Interviewer: The target is a general stress protein from Bacteroidota: MNWIPLTSENQLQEIITGSAEAPVMIFKHSTRCSISSTALSRLERNWNESEMAIKTVYLDLLAYRPVSAQIENLLHVEHQSPQAILIKNGKSIWDGSHYDIQYDAIKKALGK

The starting binder is an antibody Fv: VH: QITLKESGPTLVKPTQTLTLTCTVSGFSLTEYDVHWIRQPPGKALEWLGVILDEGKKFYNAAFMSRLTITKDNSKNQVVLTMNNMDPVDTATYYCARHGELSFSFAYWGQGTLVTVSS VL: DIQMTQSPSSLSASVGDRVTITCKASQDVVDLLAWYQQKPGKAPKLLIYDASNRATGVPDRFSGSGYGTDFTFTISSLQPEDIATYFCQQTKFLPLTFGQGTKLEIK

A model of the two together, with the target as the first chain:
């Protein structure tokens, strides 16, 4: 997987706007949380680039708290840690946290 | 050294409430989840539930009406409470933690046998 | 809930034999499957995680393979200390679920 780091609110706006052209997945990662590290590892191992040609974006929750807060405000998704959010046409179409963060669930949410 | 140890009563009467404590060492409850799993004599392991590092809980639907898991991060303790015990609840009860890069259980307590009988 | 079905339920083999145990999941669990060893009166010990990775300190004679619904656990050369019950567990879906176990005895 090719992660794009999300480090600013301005970049978040660009990602949300750009989701009109292709879906985007944001992974909100807590770098001190074993559940977050394990969920990320499972997602990366099961990710099939040939089936899933979408932009994958990584947010460090500990380093960029204002960006994390803005995700909740703009997408209307209650904050969870860890959390994956699938964005299409400027809206969240699926989100999952903890054990729900799975490649199959994201694939299903996209209709693939 | 990562350790988990279950403590509590070994004999409970039907209808009583079971309370078990898992005391952990070598890791922080603010960084790792802790699961409760039981094994009836001669039978398969049954997953009961988990309390996450942030305090959120997930329970097996088969037990959720009578199961509560709580924790105290400062005391390194995770507590299982199960109401309305029945002889079929006789089992060895374990607490467990997953490994660093998988949700497989790399660390187990020694287990405590709880017998439910009159 | 995901059902985990092991075969065989028990087996007897000689020291040095190759032992194979299978586990079938009722739904696709990709590679999110673990294998445990449990000796009488002891807690389970993790041997294999994520289908094929040996846990720390686990001898090379233990291995696992599989993907999706069908998984295999192998002991390449059975040793006397390997007498135990072996069982699989899926780690993809809550509730986490375990196989019923395979009791391994040595002739």

Where do they meet?

Designer: Along the target's helical stretch from Ser34 to Arg45, and around its loop residues His98, Tyr99 and Gln102. Binder residues are marked VH or VL and numbered sequentially along each chain. All structures and outcomes here are computed predictions, untested by experiment.

Interviewer: Does binding get worse or better with VH Asp33Trp?

Designer: Far worse, the prediction says. The aspartate touches target Ile35 and hydrogen-bonds to target Tyr99. With tryptophan, no reliable complex emerges, perhaps because the ring is too bulky. The starting design remains the reference, the best so far.

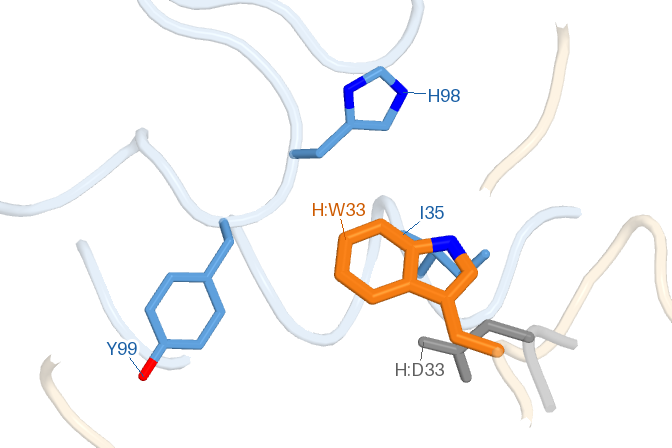
VH Asp33Trp, with the old side chain gray, the new one orange, and target Ile35, His98 and Tyr99 blue. Dashes in these pictures mark polar contacts in a single prediction; the text counts only contacts that most of the models share.

Interviewer: Would the antibody bind better or worse after VL Leu96Phe?

Designer: Better, as modelled. The leucine has no consistent contact, whereas phenylalanine rests against target Tyr99. Its larger aromatic ring probably bridges a gap to the tyrosine. This becomes the reference.

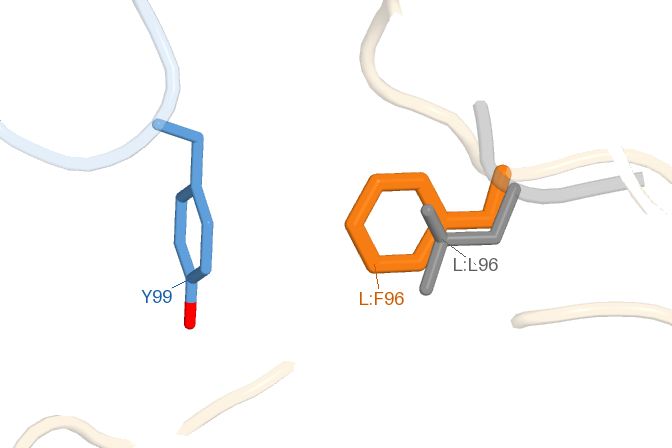
VL Leu96Phe with target Tyr99.

Interviewer: Gain, loss or no change from VH Leu52Asp?

Designer: A predicted loss. This CDR-H2 leucine nestles against target Ile35, His98 and Tyr99. Aspartate keeps only the histidine, hydrogen-bonding to it, while VH Glu54 and VH Lys56 lose contacts with that residue. A charge seems a poor substitute for hydrophobic packing here.

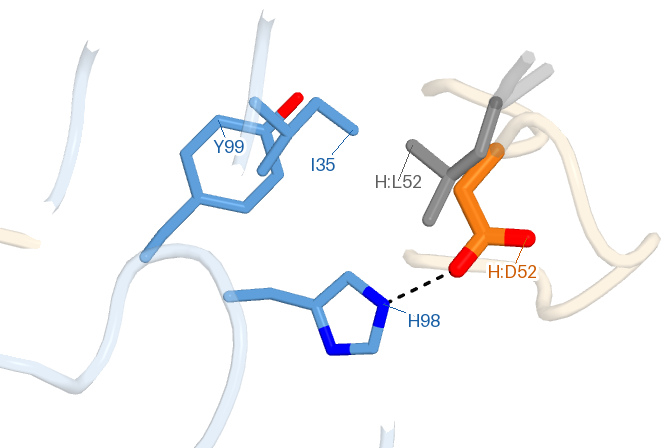
VH Leu52Asp with target Ile35, His98 and Tyr99.

Interviewer: Characterise the effect of VH Lys56His.

Designer: Unfavourable: modelled binding suffers. Lysine hydrogen-bonds to target Gln80 and lies against target His98. Histidine sustains neither contact, presumably because it lacks the reach.

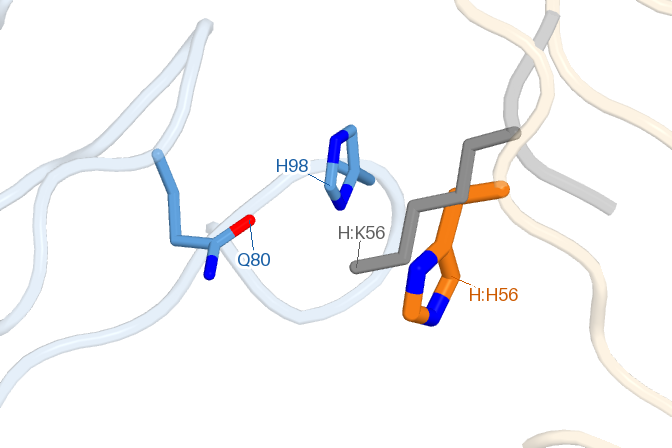
VH Lys56His with target Gln80 and His98.

Interviewer: What is your best estimate: does VL Asp50Arg strengthen, weaken or preserve binding?

Designer: Weakens it greatly, by the computed estimate. The CDR-L2 aspartate forms a salt bridge with target Arg45, and the variant cannot be placed on the target with any certainty. Repulsion between the arginines is a likely cause.

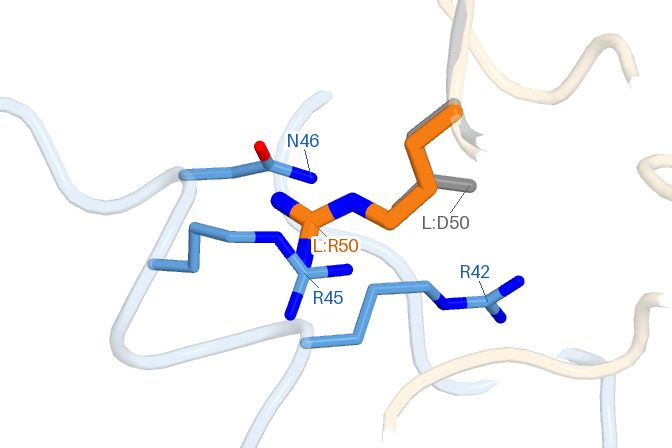
VL Asp50Arg laid onto the reference's pose, with target Arg42, Arg45 and Asn46.

Interviewer: Does VL Val30Asn make it bind better?

Designer: No, predicted binding stays about the same. Valine touches target Asp104, and asparagine hydrogen-bonds to it instead. Nearby changes may cancel out: VL Asp31 gains a salt bridge to target Arg45, but VL Asp28 approaches the like-charged target Asp104. Valine stays.

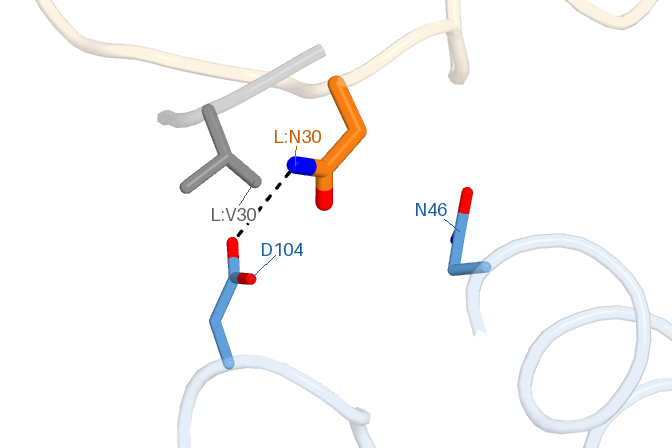
VL Val30Asn with target Asn46 and Asp104.

Interviewer: Is binding worse or better with VL Phe93Gly?

Designer: Better, according to the prediction. The phenylalanine has no lasting contact, and glycine only grazes target Gln102. The benefit may be indirect, with glycine letting CDR-L3 settle differently: neighbouring VL Lys92 gains a backbone hydrogen bond to target Arg42, though it loses a bond to target Gln102. VL Asp31 also pairs with target Arg45. This is the new reference.

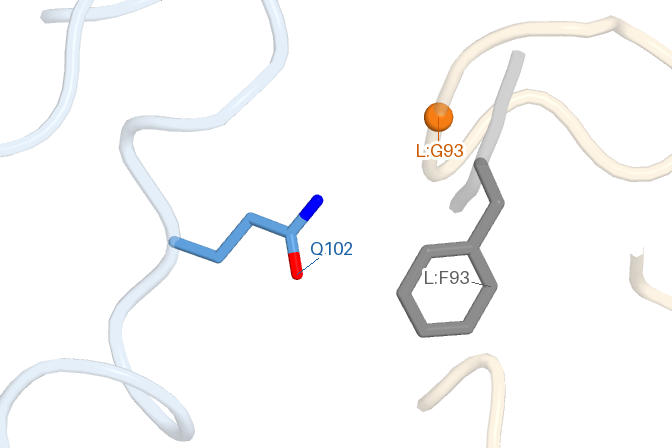
VL Phe93Gly with target Gln102.

Interviewer: Would it bind better or worse after VL Leu32Tyr?

Designer: Better, in the model. Tyrosine keeps the leucine's packing against target Arg42 and also reaches target Asn46, touching it and forming a hydrogen bond. A ring with a polar tip seems well suited to this polar helix face. The mutation is carried forward.

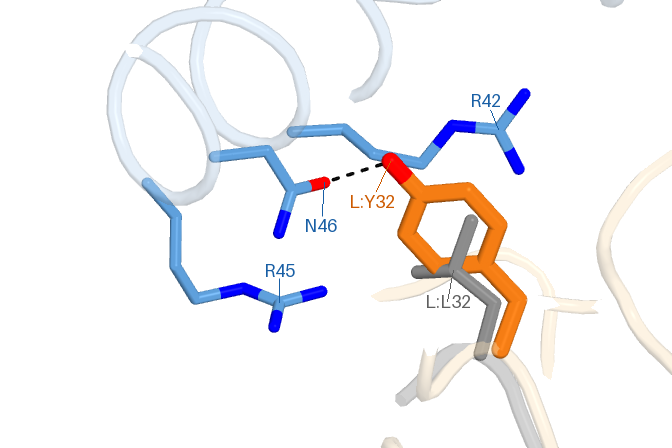
VL Leu32Tyr with target Arg42, Arg45 and Asn46.

Interviewer: Gain, loss or no change from VH Glu54Asn?

Designer: A computed loss. Glutamate hydrogen-bonds to target His98, whereas the shorter, neutral asparagine only brushes that residue and target Ser81. Losing the bond without a replacement probably accounts for it.

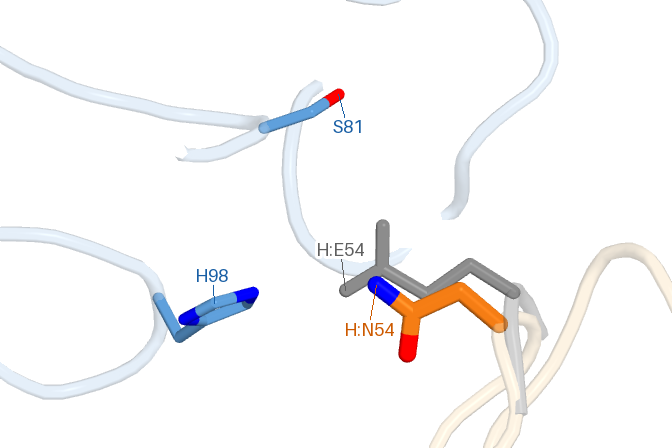
VH Glu54Asn with target Ser81 and His98.

Interviewer: How would you characterise VH Lys56Glu?

Designer: Neutral: predicted binding is essentially unaltered. Lysine's contacts with target Gln80 and His98 give way to a glutamate hydrogen bond to that histidine, while VH Glu54 loses its own. Taken with VH Lys56His, this suggests that reaching a polar partner matters more than charge. The reference keeps lysine.

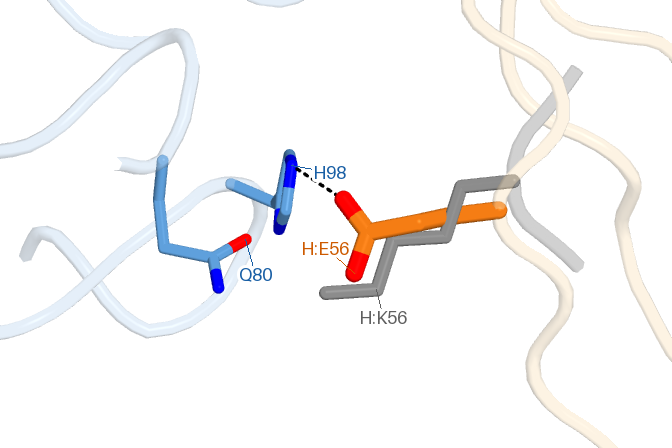
VH Lys56Glu with target Gln80 and His98.

Interviewer: Would you estimate that VH Asp33Ala + VH His98Thr strengthens, weakens or preserves binding?

Designer: Strengthens it, by this prediction. The aspartate hydrogen-bonds to target Tyr99 and the histidine to target Ser34, and their smaller replacements hardly reach those partners. VH His35 also loses its bond to target Tyr99, but VH Leu52 and VH Phe58 gain packing against that ring, and VH Leu101 against target Ser41. Smaller residues may let their neighbours fit more closely, though neither mutation can be credited separately. Both enter the reference.

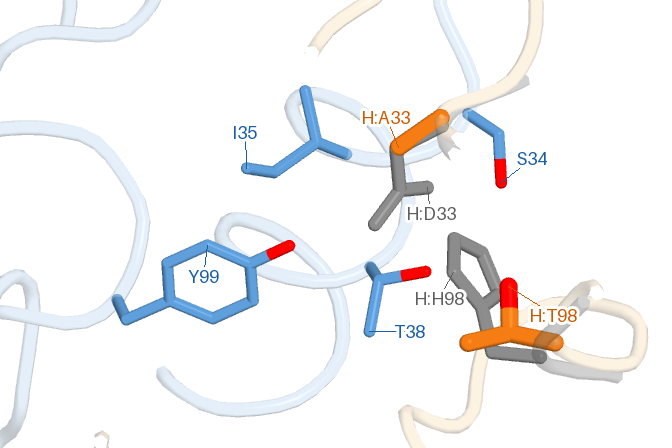
VH Asp33Ala + VH His98Thr with target Ser34, Ile35, Thr38 and Tyr99.

Interviewer: Does VH Leu101Gly improve binding?

Designer: No, it is expected to stay about the same. This CDR-H3 leucine lies against target Ser37 and Ser41, while glycine just skims target Thr38 and Ser41. Hydrophobic contact with small polar residues may be worth little. Leucine stays.

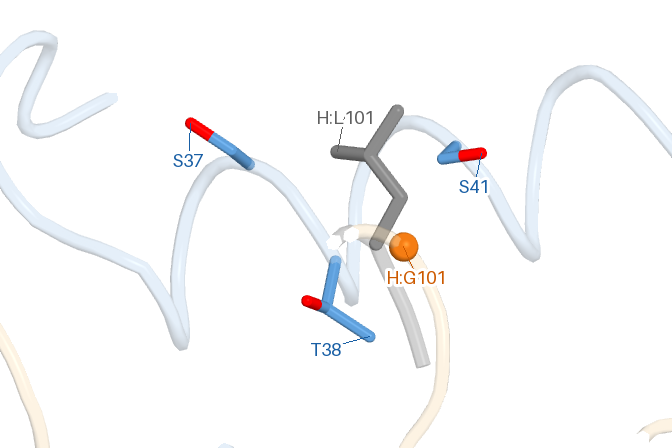
VH Leu101Gly with target Ser37, Thr38 and Ser41.

Interviewer: Does binding get worse or better with VL Leu94Gly?

Designer: Most likely neither, as modelled. Leucine touches target Tyr99, and glycine gives that up. The contacts don't explain why this costs so little. The reference is unchanged.

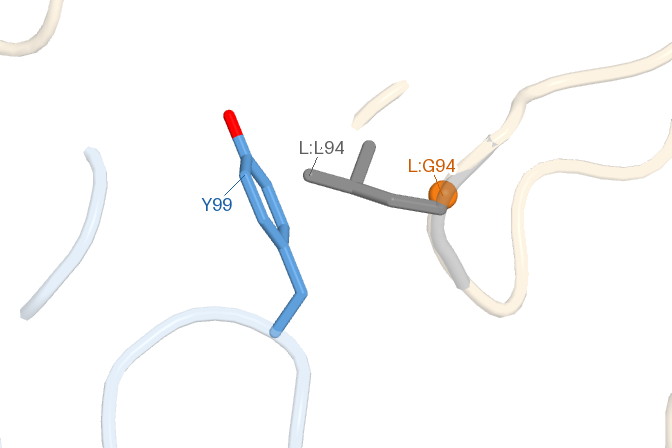
VL Leu94Gly with target Tyr99.

Interviewer: Would it bind better or worse after VL Asp31Gln?

Designer: Neither, it is predicted to be similar. A salt bridge with target Arg45 is exchanged for a hydrogen bond to target Asn46, and VL Tyr32 gains one to the backbone of target Arg42. The trade appears even, and aspartate stays.

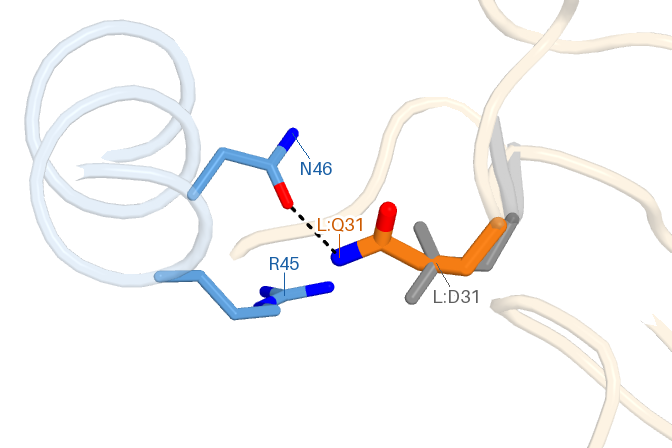
VL Asp31Gln with target Arg45 and Asn46.

Interviewer: Gain, loss or no change from VH Glu54Lys?

Designer: No real change is predicted. In the present reference, glutamate has only glancing contact with target Ser30 and Ser81. Lysine hydrogen-bonds to the first and rests against the second. Unlike the earlier asparagine, it finds new partners and has no bond to target His98 to forfeit, which may be why it is tolerated. It is not carried forward.

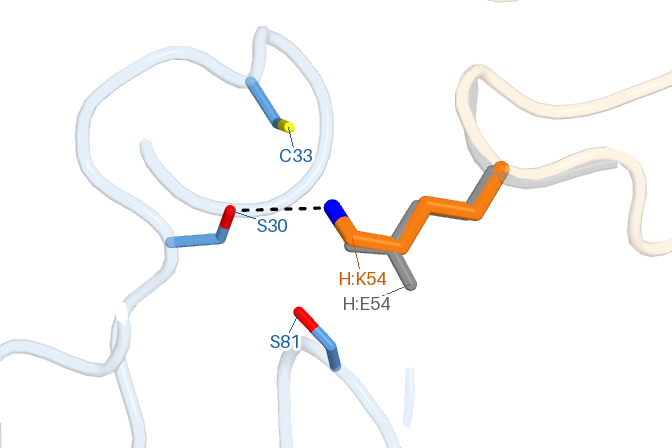
VH Glu54Lys with target Ser30, Cys33 and Ser81.

Interviewer: Which design ranks best overall?

Designer: The one carrying VH Asp33Ala + VH His98Thr + VL Leu32Tyr + VL Phe93Gly + VL Leu96Phe. It is predicted to bind far better than the start, with a confidently modelled interface.

Its sequence is: VH: QITLKESGPTLVKPTQTLTLTCTVSGFSLTEYAVHWIRQPPGKALEWLGVILDEGKKFYNAAFMSRLTITKDNSKNQVVLTMNNMDPVDTATYYCARTGELSFSFAYWGQGTLVTVSS VL: DIQMTQSPSSLSASVGDRVTITCKASQDVVDYLAWYQQKPGKAPKLLIYDASNRATGVPDRFSGSGYGTDFTFTISSLQPEDIATYFCQQTKGLPFTFGQGTKLEIK

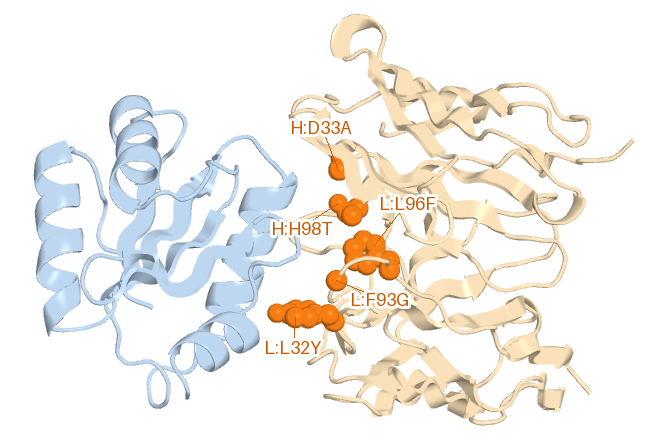
The whole final complex, with the target pale blue, the binder pale orange and side chains that differ from the start as orange spheres.

Interviewer: What does this target want from a binder?

Designer: The predictions favour hydrophobic and aromatic side chains around target Ile35 and Tyr99. The variants support VH Leu52 and VL Phe96 directly, and VH Phe58 and VH Phe103 join that patch in the model. On the helix, they favour an acid at VL 50 facing target Arg45, and tyrosine at VL 32 spanning target Arg42 and Asn46. Near target His98, a long polar residue of either charge suits VH 56. VL Lys92, though never varied, supplies a salt bridge to target Asp104.

They also favour small residues in places: glycine at VL 93, and alanine at VH 33 together with threonine at VH 98. VL 30, VL 31, VL 94 and VH 101 tolerate the replacements tried. They argue against great bulk at VH 33, a positive charge at VL 50, an acid at VH 52, and shorter residues at VH 54 or VH 56 that give up a hydrogen bond without making another.